# Changes to a nanobody directed at acyl carrier protein

An aspartate sits just past a helix ending in three glutamates and a leucine, marking an acidic edge on the target, acyl carrier protein from Pseudomonadota. The binder is a 113-residue nanobody (VHH), with residues numbered sequentially along each chain rather than by an antibody scheme. All structures and effects on binding described here are computed, not measured.

Target sequence: MEQVIDKALSDEAIVALLKRAYQFAKPEQADAAGRLTLDSTVESLGIDSLAALEMSGFVEEELDLHFQDDELVAIRSMRDLATLMRKHLDRRH

Starting nanobody, the first lead: QVQLVESGGGLVQPGRSLRLSCAASGYTRRLGLVAWYRQAPGKQRELVASIILSDITNYADSVKGRFTISRDNGKNTVYLQMNSLKPEDTAVYYCNVVGRGYWGQGTQVTVSS

Co-folded model of the target and the binder:
């Protein structure tokens, strides 16, 4: 796939998806979900291990992806997660 | 065996509309990220529009306001509604399940007087 694939999911679409994933994992945190950006950190969003599993599972279902455990433990920010999402979307079967 | 089938292309006059469909068969789960691409003769294939399972969409600037991507949650089918067609929209249109490598054969859209 040429460079056309890297535009299939824009930064704006990724942020919209991550806001939904965060709200799924932390439904009482609507204000924090609304302020989420790619620069938001796992720590600043209060994402514990359960929320991380719920967020990653939400993203996996929405995009039909599967993340490896070692990839997930490396995530420290929403930008790291966006990079991982794009890496998997660039792969061919 | 997974197959994607595009349909709905044709020859139309400028200003008219077409609706493309991308139907998946042999696919046992919901389609994730689906994109329509187009390729005109002598040009590179370009993204037209994309949609994910929760209906977040993205559009190329050249088609915003004229084209609408949608999906039917129960039928593993994605649609591209193309309004106000211009000669510049002439291309073969392909659908693709992004990240899975599934492509259709393409459907020709020709916009000409």
């Amino acid at each position: 796939m040429e460079q056309v694939i890297d535009k299939a999911l824009s930064d704006e679409a990724i942020v919209a998806l991550l806001k939904r994933a965060y709200q799924f994992a932390k439904p009482e945190q609507a204000d924090a979900a609304g302020r989420l950006t790619l620069d938001s950190t796992v720590e600043s969003l209060g994402i514990d291990s359960l929320a991380a599993l719920e967020m990653s599972g939400f993203v996996e279902e929405e995009l039909d992806l599967h993340f490896q455990d070692d990839e997930l433990v490396a995530i420290r920010s929403m930008r790291d997660l966006a990079t991982l999402m794009r890496k998997h979307l660039d792969r061919r079967h | 065996q997974v197959q994607l089938v595009e349909s709905g292309g044709g020859l139309v006059q400028p200003g008219r509309s077409l609706r493309l469909s991308c139907a998946a068969s042999g696919y046992t789960r919901r389609l994730g990220l689906v994109a329509w691409y187009r390729q005109a003769p002598g040009k590179q294939r370009e993204l037209v529009a994309s949609i994910i399972l929760s209906d977040i969409t993205n559009y190329a600037d050249s088609v915003k306001g004229r084209f609408t991507i949608s999906r039917d949650n129960g039928k593993n089918t994605v649609y591209l509604q193309m309004n106000s067609l211009k000669p510049e929209d002439t291309a073969v249109y392909y659908c693709n399940v992004v990240g899975r490598g599934y492509w259709g054969q393409g459907t020709q859209v020709t916009v000409s007087s």

## 1. Ser54→Glu

Applied to the starting design, Ser54→Glu in CDR2 is predicted to favor binding. The serine hydrogen-bonds to target Arg20 and Glu62, whereas the glutamate has no lasting partner. The benefit may be indirect: binder Arg30 gains a salt bridge to Glu62 and binder Leu53 meets Arg20, although contacts with target Asp64 and Leu89 are lost. This design becomes the current lead.

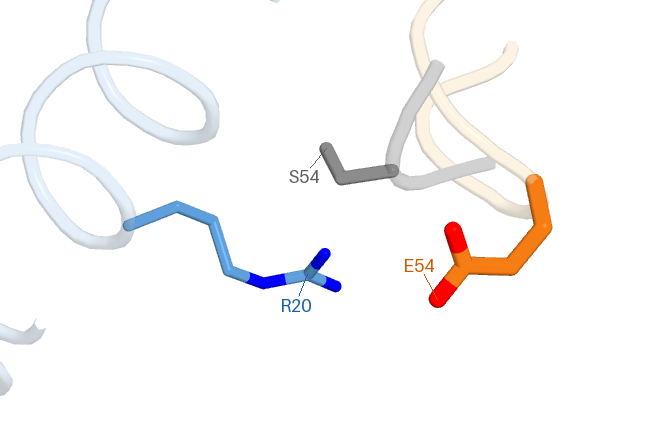
Ser54→Glu near target Arg20, with the old binder laid onto the new pose, the old side chain gray, the new one orange and the target blue. Each close-up shows one of several predicted models, with close polar atoms joined by dashes; some don't hold up in repeat predictions, and the text doesn't count them.

## 2. Ile52→Leu, Asn58→Arg and Arg100→Lys

The combination of Ile52→Leu and Asn58→Arg in CDR2 with Arg100→Lys in CDR3 is classed as strongly reducing predicted affinity. In the current lead, these positions respectively touch target Leu17 and Glu62, hydrogen-bond to the target Lys7 backbone, and pair with target Asp64. The variant cannot be placed reliably, so the cause is unresolved, and the lead stands.

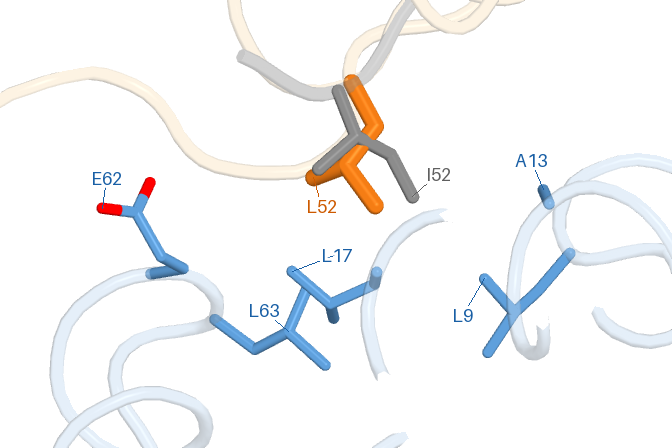
Ile52→Leu among target Leu9, Ala13, Leu17, Glu62 and Leu63.

## 3. Ile52→Met, Leu53→Arg and Gly99→Trp

With Ile52→Met, Leu53→Arg and the CDR3 change Gly99→Trp, the modelled grip is far looser. Binder Ile52 and Leu53 previously cover target Leu17, Arg20 and Glu62, while Gly99 grazes target Leu89, Arg92 and His93. No dependable pose results. Repulsion from Arg20 or crowding by tryptophan could contribute, and none of the changes is kept.

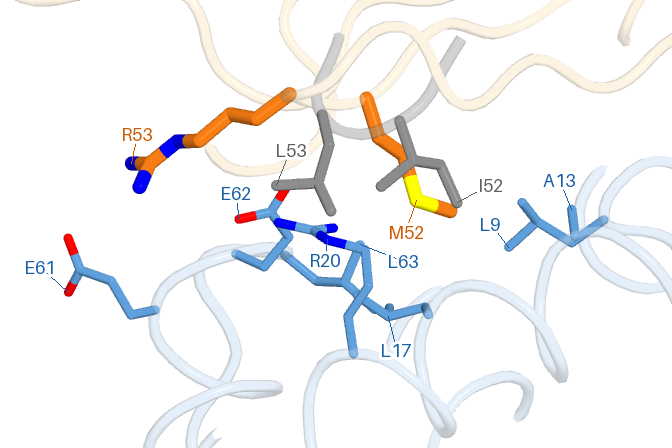
Leu53→Arg and Ile52→Met beside target Leu17, Arg20, Glu62 and Leu63.

## 4. Gly32→Pro

The effect of Gly32→Pro in CDR1 is to boost predicted binding. Glycine only skims target Glu62, but the proline ring rests against target Leu63 and Asp64. Neighboring binder Leu33 trades target Ala8 for Leu63 and forms a backbone-to-backbone hydrogen bond with Glu62. Proline probably helps by adding nonpolar surface and stiffening the loop, and it is carried forward.

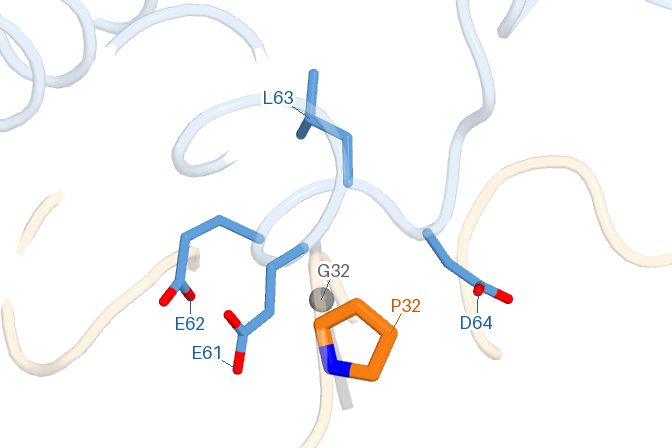
Gly32→Pro beside target Glu61, Glu62, Leu63 and Asp64.

## 5. Glu54→Ser

For the reversion Glu54→Ser, computed affinity is sharply down. Binder Glu54 has no persistent target contact, yet restoring serine leaves the nanobody without a well-defined placement. The contacts do not explain this, and the current lead retains glutamate.

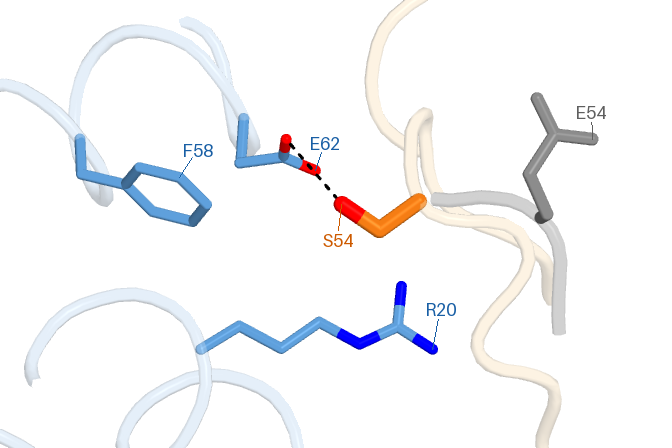
Glu54→Ser near target Arg20, Phe58 and Glu62.

## 6. Ser50→Ala, Gly99→Ala and Arg100→Lys

Applied to the current lead, Ser50→Ala in CDR2 with Gly99→Ala and Arg100→Lys is expected to favor binding. Ala50 gives up a hydrogen bond to the backbone of target Ala8 but stays against that residue. Ala99 replaces glancing contacts with packing against target Leu65 and a backbone hydrogen bond to target Arg92. Lys100 forms a salt bridge with target Asp64, where the arginine no longer has a steady partner. Binder Tyr27 also regains its hydrogen bond to Asp64. All three changes are kept, though their contributions cannot be separated.

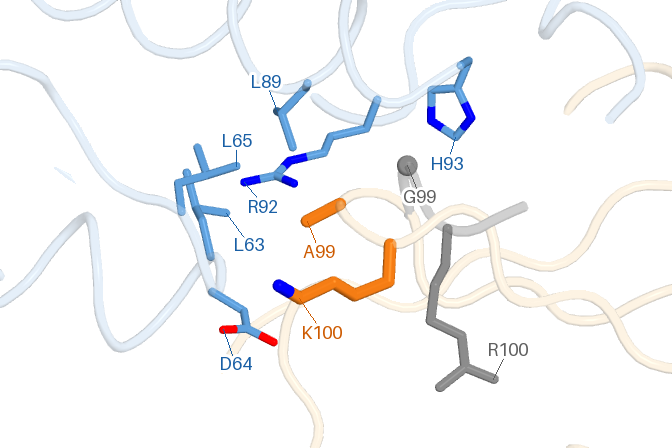
Gly99→Ala and Arg100→Lys near target Asp64, Leu65, Leu89 and Arg92.

## 7. Asp55→Glu

Asp55→Glu in CDR2 is predicted to be affinity-reducing. Either acid forms a salt bridge with target Arg20, but with glutamate, binder Ile56 loses its contact with that arginine. The extra methylene may hold the pair in a geometry less suited to its neighbor. Aspartate stays.

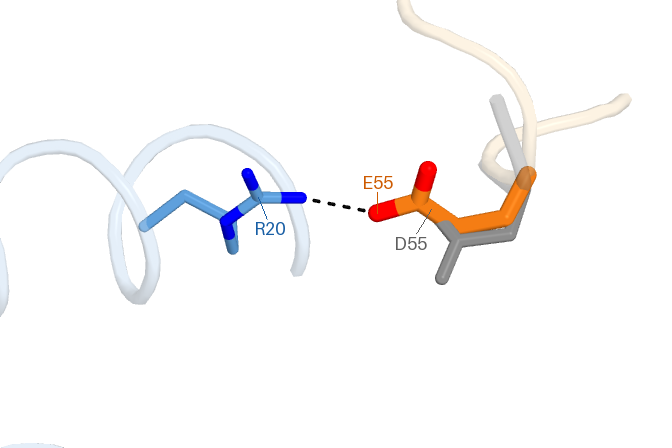
Asp55→Glu beside target Arg20.

## 8. Ile52→Lys

The Ile52→Lys variant's predicted hold is much weaker than the current lead's. Isoleucine lies against target Leu17, Glu62 and Leu63, while lysine yields no trustworthy pose. Despite the nearby glutamate, burying a charge between two leucines is probably costly. The change is dropped.

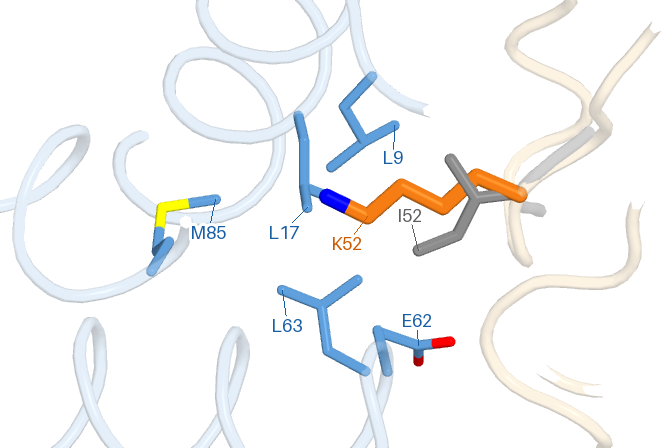
Ile52→Lys, laid onto the earlier design's pose, among target Leu9, Leu17, Glu62, Leu63 and Met85.

## 9. Ala99→Val

Ala99→Val greatly reduces modelled binding. Valine touches target Leu63, Asp64 and Leu89 as well as Leu65, but the backbone hydrogen bond to target Arg92 disappears, and binder Leu33, Leu47 and Ile52 all lose contacts. The branched side chain may wedge the surfaces apart, so that local packing comes at a wider cost. Alanine is retained.

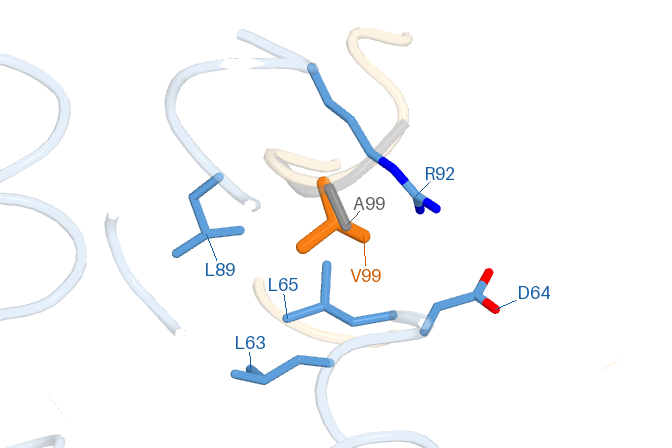
Ala99→Val among target Leu63, Asp64, Leu65, Leu89 and Arg92.

## 10. Leu53→Asn

With Leu53→Asn, predicted affinity is up. Leucine leans on target Glu62, whereas asparagine only brushes it and target Arg20. Elsewhere, binder Tyr37 hydrogen-bonds to the target Asp6 backbone, binder Trp103 meets target Ile5, and binder Ile52 reaches target Leu9. Some packing against target Glu62 and Leu63 is lost, suggesting a useful shift toward the target's N-terminal loop. This design becomes the current lead.

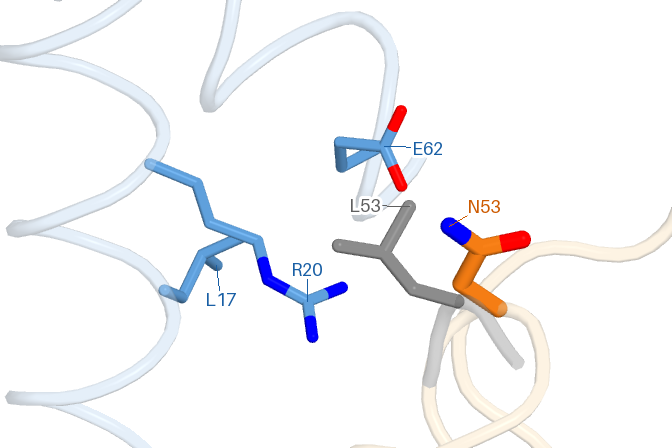
Leu53→Asn near target Leu17, Arg20 and Glu62.

## 11. Ile52→Thr, Asp55→Gly and Lys100→Glu

Introduced together, Ile52→Thr, Asp55→Gly and Lys100→Glu strongly disfavor predicted binding. They replace a side chain touching target Leu9 and Leu63 and remove salt-bridge partners of target Arg20 and Asp64. No convincing complex emerges. Placing an acid beside Asp64 is a plausible but unisolated cause, and the current lead is unchanged.

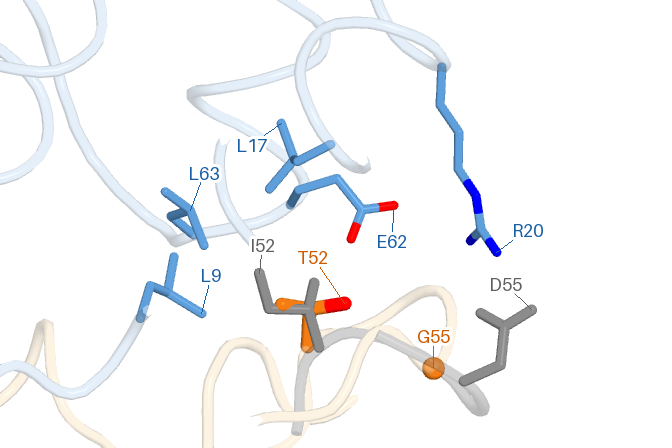
Ile52→Thr and Asp55→Gly near target Leu9, Leu17, Arg20, Glu62 and Leu63.

## 12. Leu33→Met

Leu33→Met in CDR1 is computed to be strongly affinity-reducing. Leucine spans target Leu9 and Leu89; methionine keeps Leu9 but exchanges Leu89 for target Ala8 and Leu63. Although binder Lys100 gains a hydrogen bond, framework Tyr37 and Leu47 lose theirs to target Asp6, and framework Trp103 leaves target Ile5. The longer, unbranched chain seems to unseat this edge of the interface, and leucine stays.

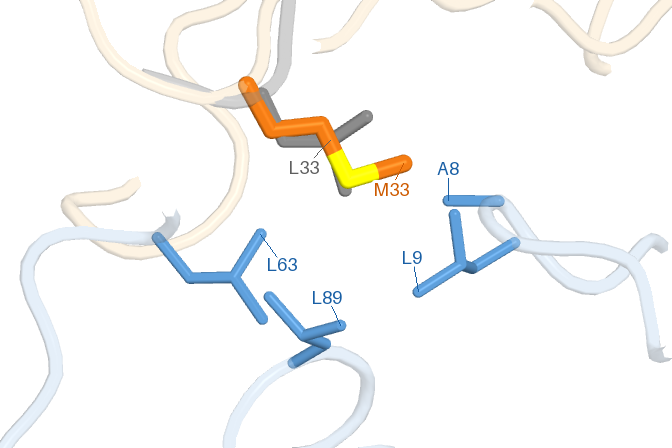
Leu33→Met among target Ala8, Leu9, Leu63 and Leu89.

## 13. Tyr27→Lys, Arg30→Pro and Lys100→Arg

The variant carrying Tyr27→Lys and Arg30→Pro in CDR1 plus Lys100→Arg has a far looser predicted grip. In the current lead, Tyr27 hydrogen-bonds to target Asp64, Lys100 pairs with the same acid, and Arg30 pairs with target Glu62. The new placement is uncertain, perhaps because several links to the acidic edge are disturbed at once. The changes are discarded.

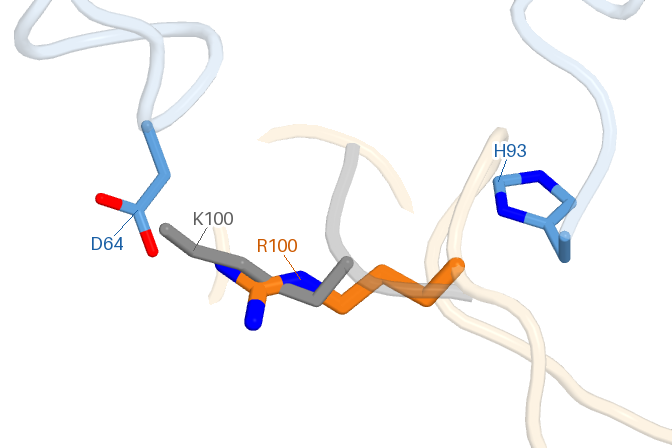
Lys100→Arg, laid onto the earlier design's pose, near target Asp64 and His93.

## 14. Ile52→Thr, Asn53→Leu and Glu54→Ser

Together, Ile52→Thr, Asn53→Leu and Glu54→Ser boost computed binding. Thr52 exchanges packing against target Leu9 and Leu63 for a hydrogen bond to target Glu62. Its previously disengaged neighbors join in: Leu53 lies against target Glu61 and Glu62 and bonds to the latter through its backbone, while Ser54 hydrogen-bonds to Glu62 and target Arg20. Binder Arg30 and Asp55 lose their salt bridges.

Ser54 fares badly in design 5, as does the combination containing Thr52 in design 11, so the benefit probably depends on this polar network forming as a unit. All three changes enter the current lead.

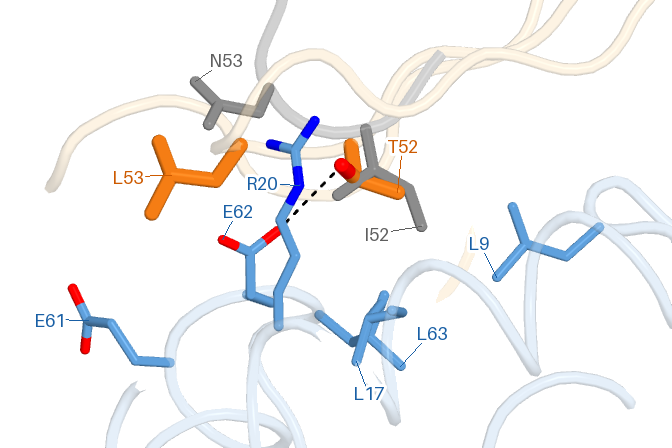
Ile52→Thr and Asn53→Leu beside target Leu17, Arg20, Glu61, Glu62 and Leu63.

## 15. Leu33→Val, Thr52→Ile and Asn58→Val

For Leu33→Val, Thr52→Ile and Asn58→Val, expected affinity falls steeply. Beforehand, Leu33 reaches target Leu9, Leu63 and Leu89, Thr52 bonds to target Glu62, and Asn58 bonds to the target Ala8 backbone. The variant has no reliable pose. Shorter reach at position 33 and the removal of two polar side chains could each matter, and the lead stands.

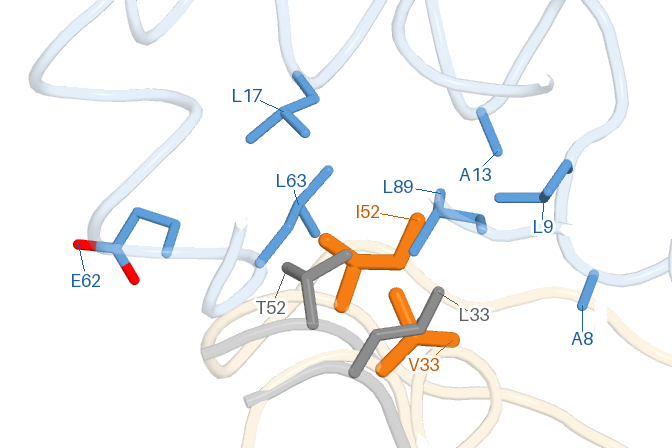
Leu33→Val and Thr52→Ile among target Leu9, Leu17, Glu62, Leu63 and Leu89.

## 16. Leu53→Phe

Applied to the current lead, Leu53→Phe is predicted to disfavor binding heavily. Phenylalanine preserves the packing and backbone hydrogen bond with target Glu62 but loses target Glu61. A rigid ring may fit this helix surface less well, though so small a difference in contacts hardly explains so large a drop. Leucine is retained.

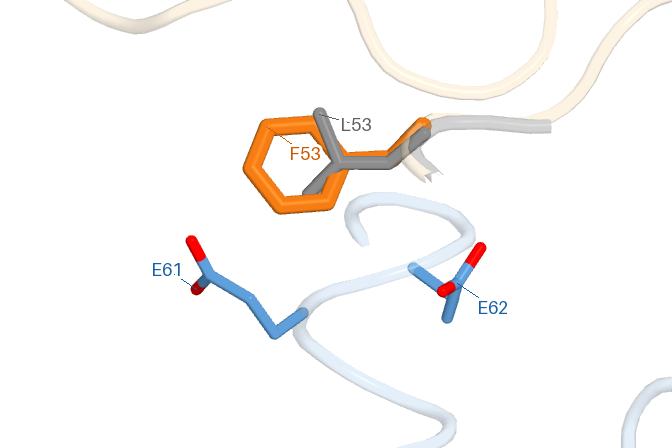
Leu53→Phe beside target Glu61 and Glu62.

## What the target wants from a binder

Design 14 is the best overall, with a confidently modelled interface and far better predicted binding than the start. Its net changes are Gly32→Pro, Ser50→Ala, Ile52→Thr, Gly99→Ala and Arg100→Lys.

Final sequence: QVQLVESGGGLVQPGRSLRLSCAASGYTRRLPLVAWYRQAPGKQRELVAAITLSDITNYADSVKGRFTISRDNGKNTVYLQMNSLKPEDTAVYYCNVVAKGYWGQGTQVTVSS

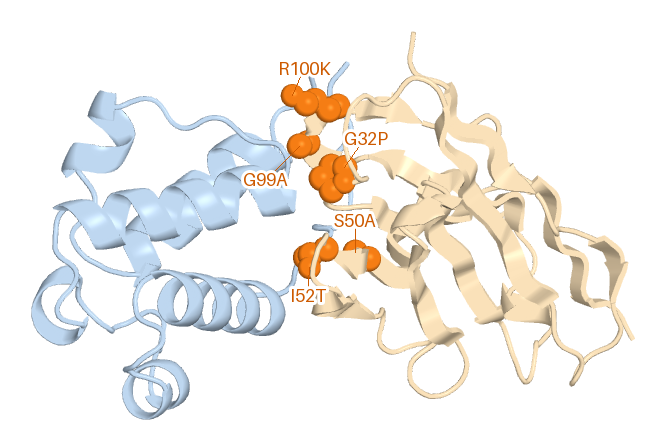
The whole final complex, with the target pale blue, the binder pale orange and side chains that differ from the start as orange spheres.

The predictions favor a closely fitted nonpolar center. Binder Pro32 rests on target Leu63, and binder Leu33 spans target Leu9, Leu63 and Leu89. Small alanines at binder positions 50 and 99 fit against target Ala8 and Leu65, while binder Ile56 covers the target helix from Ala13 to Arg20.

Around this center, they favor hydrogen-bond donors and positive charges facing the acidic edge: binder Tyr27, Arg29 and Lys100 at target Asp64, and the binder's Thr52–Leu53–Ser54 segment, taken together, at target Glu62. Binder Tyr37, Leu47, Asn58 and Trp103 hold the target's N-terminal loop through packing and hydrogen bonds.

The predictions disfavor lysine at binder position 52 and seemingly conservative changes that add length or bulk: methionine at 33, phenylalanine at 53, glutamate at 55 and valine at 99. Extra contacts at one position are best avoided when they cost contacts across the rest of the interface.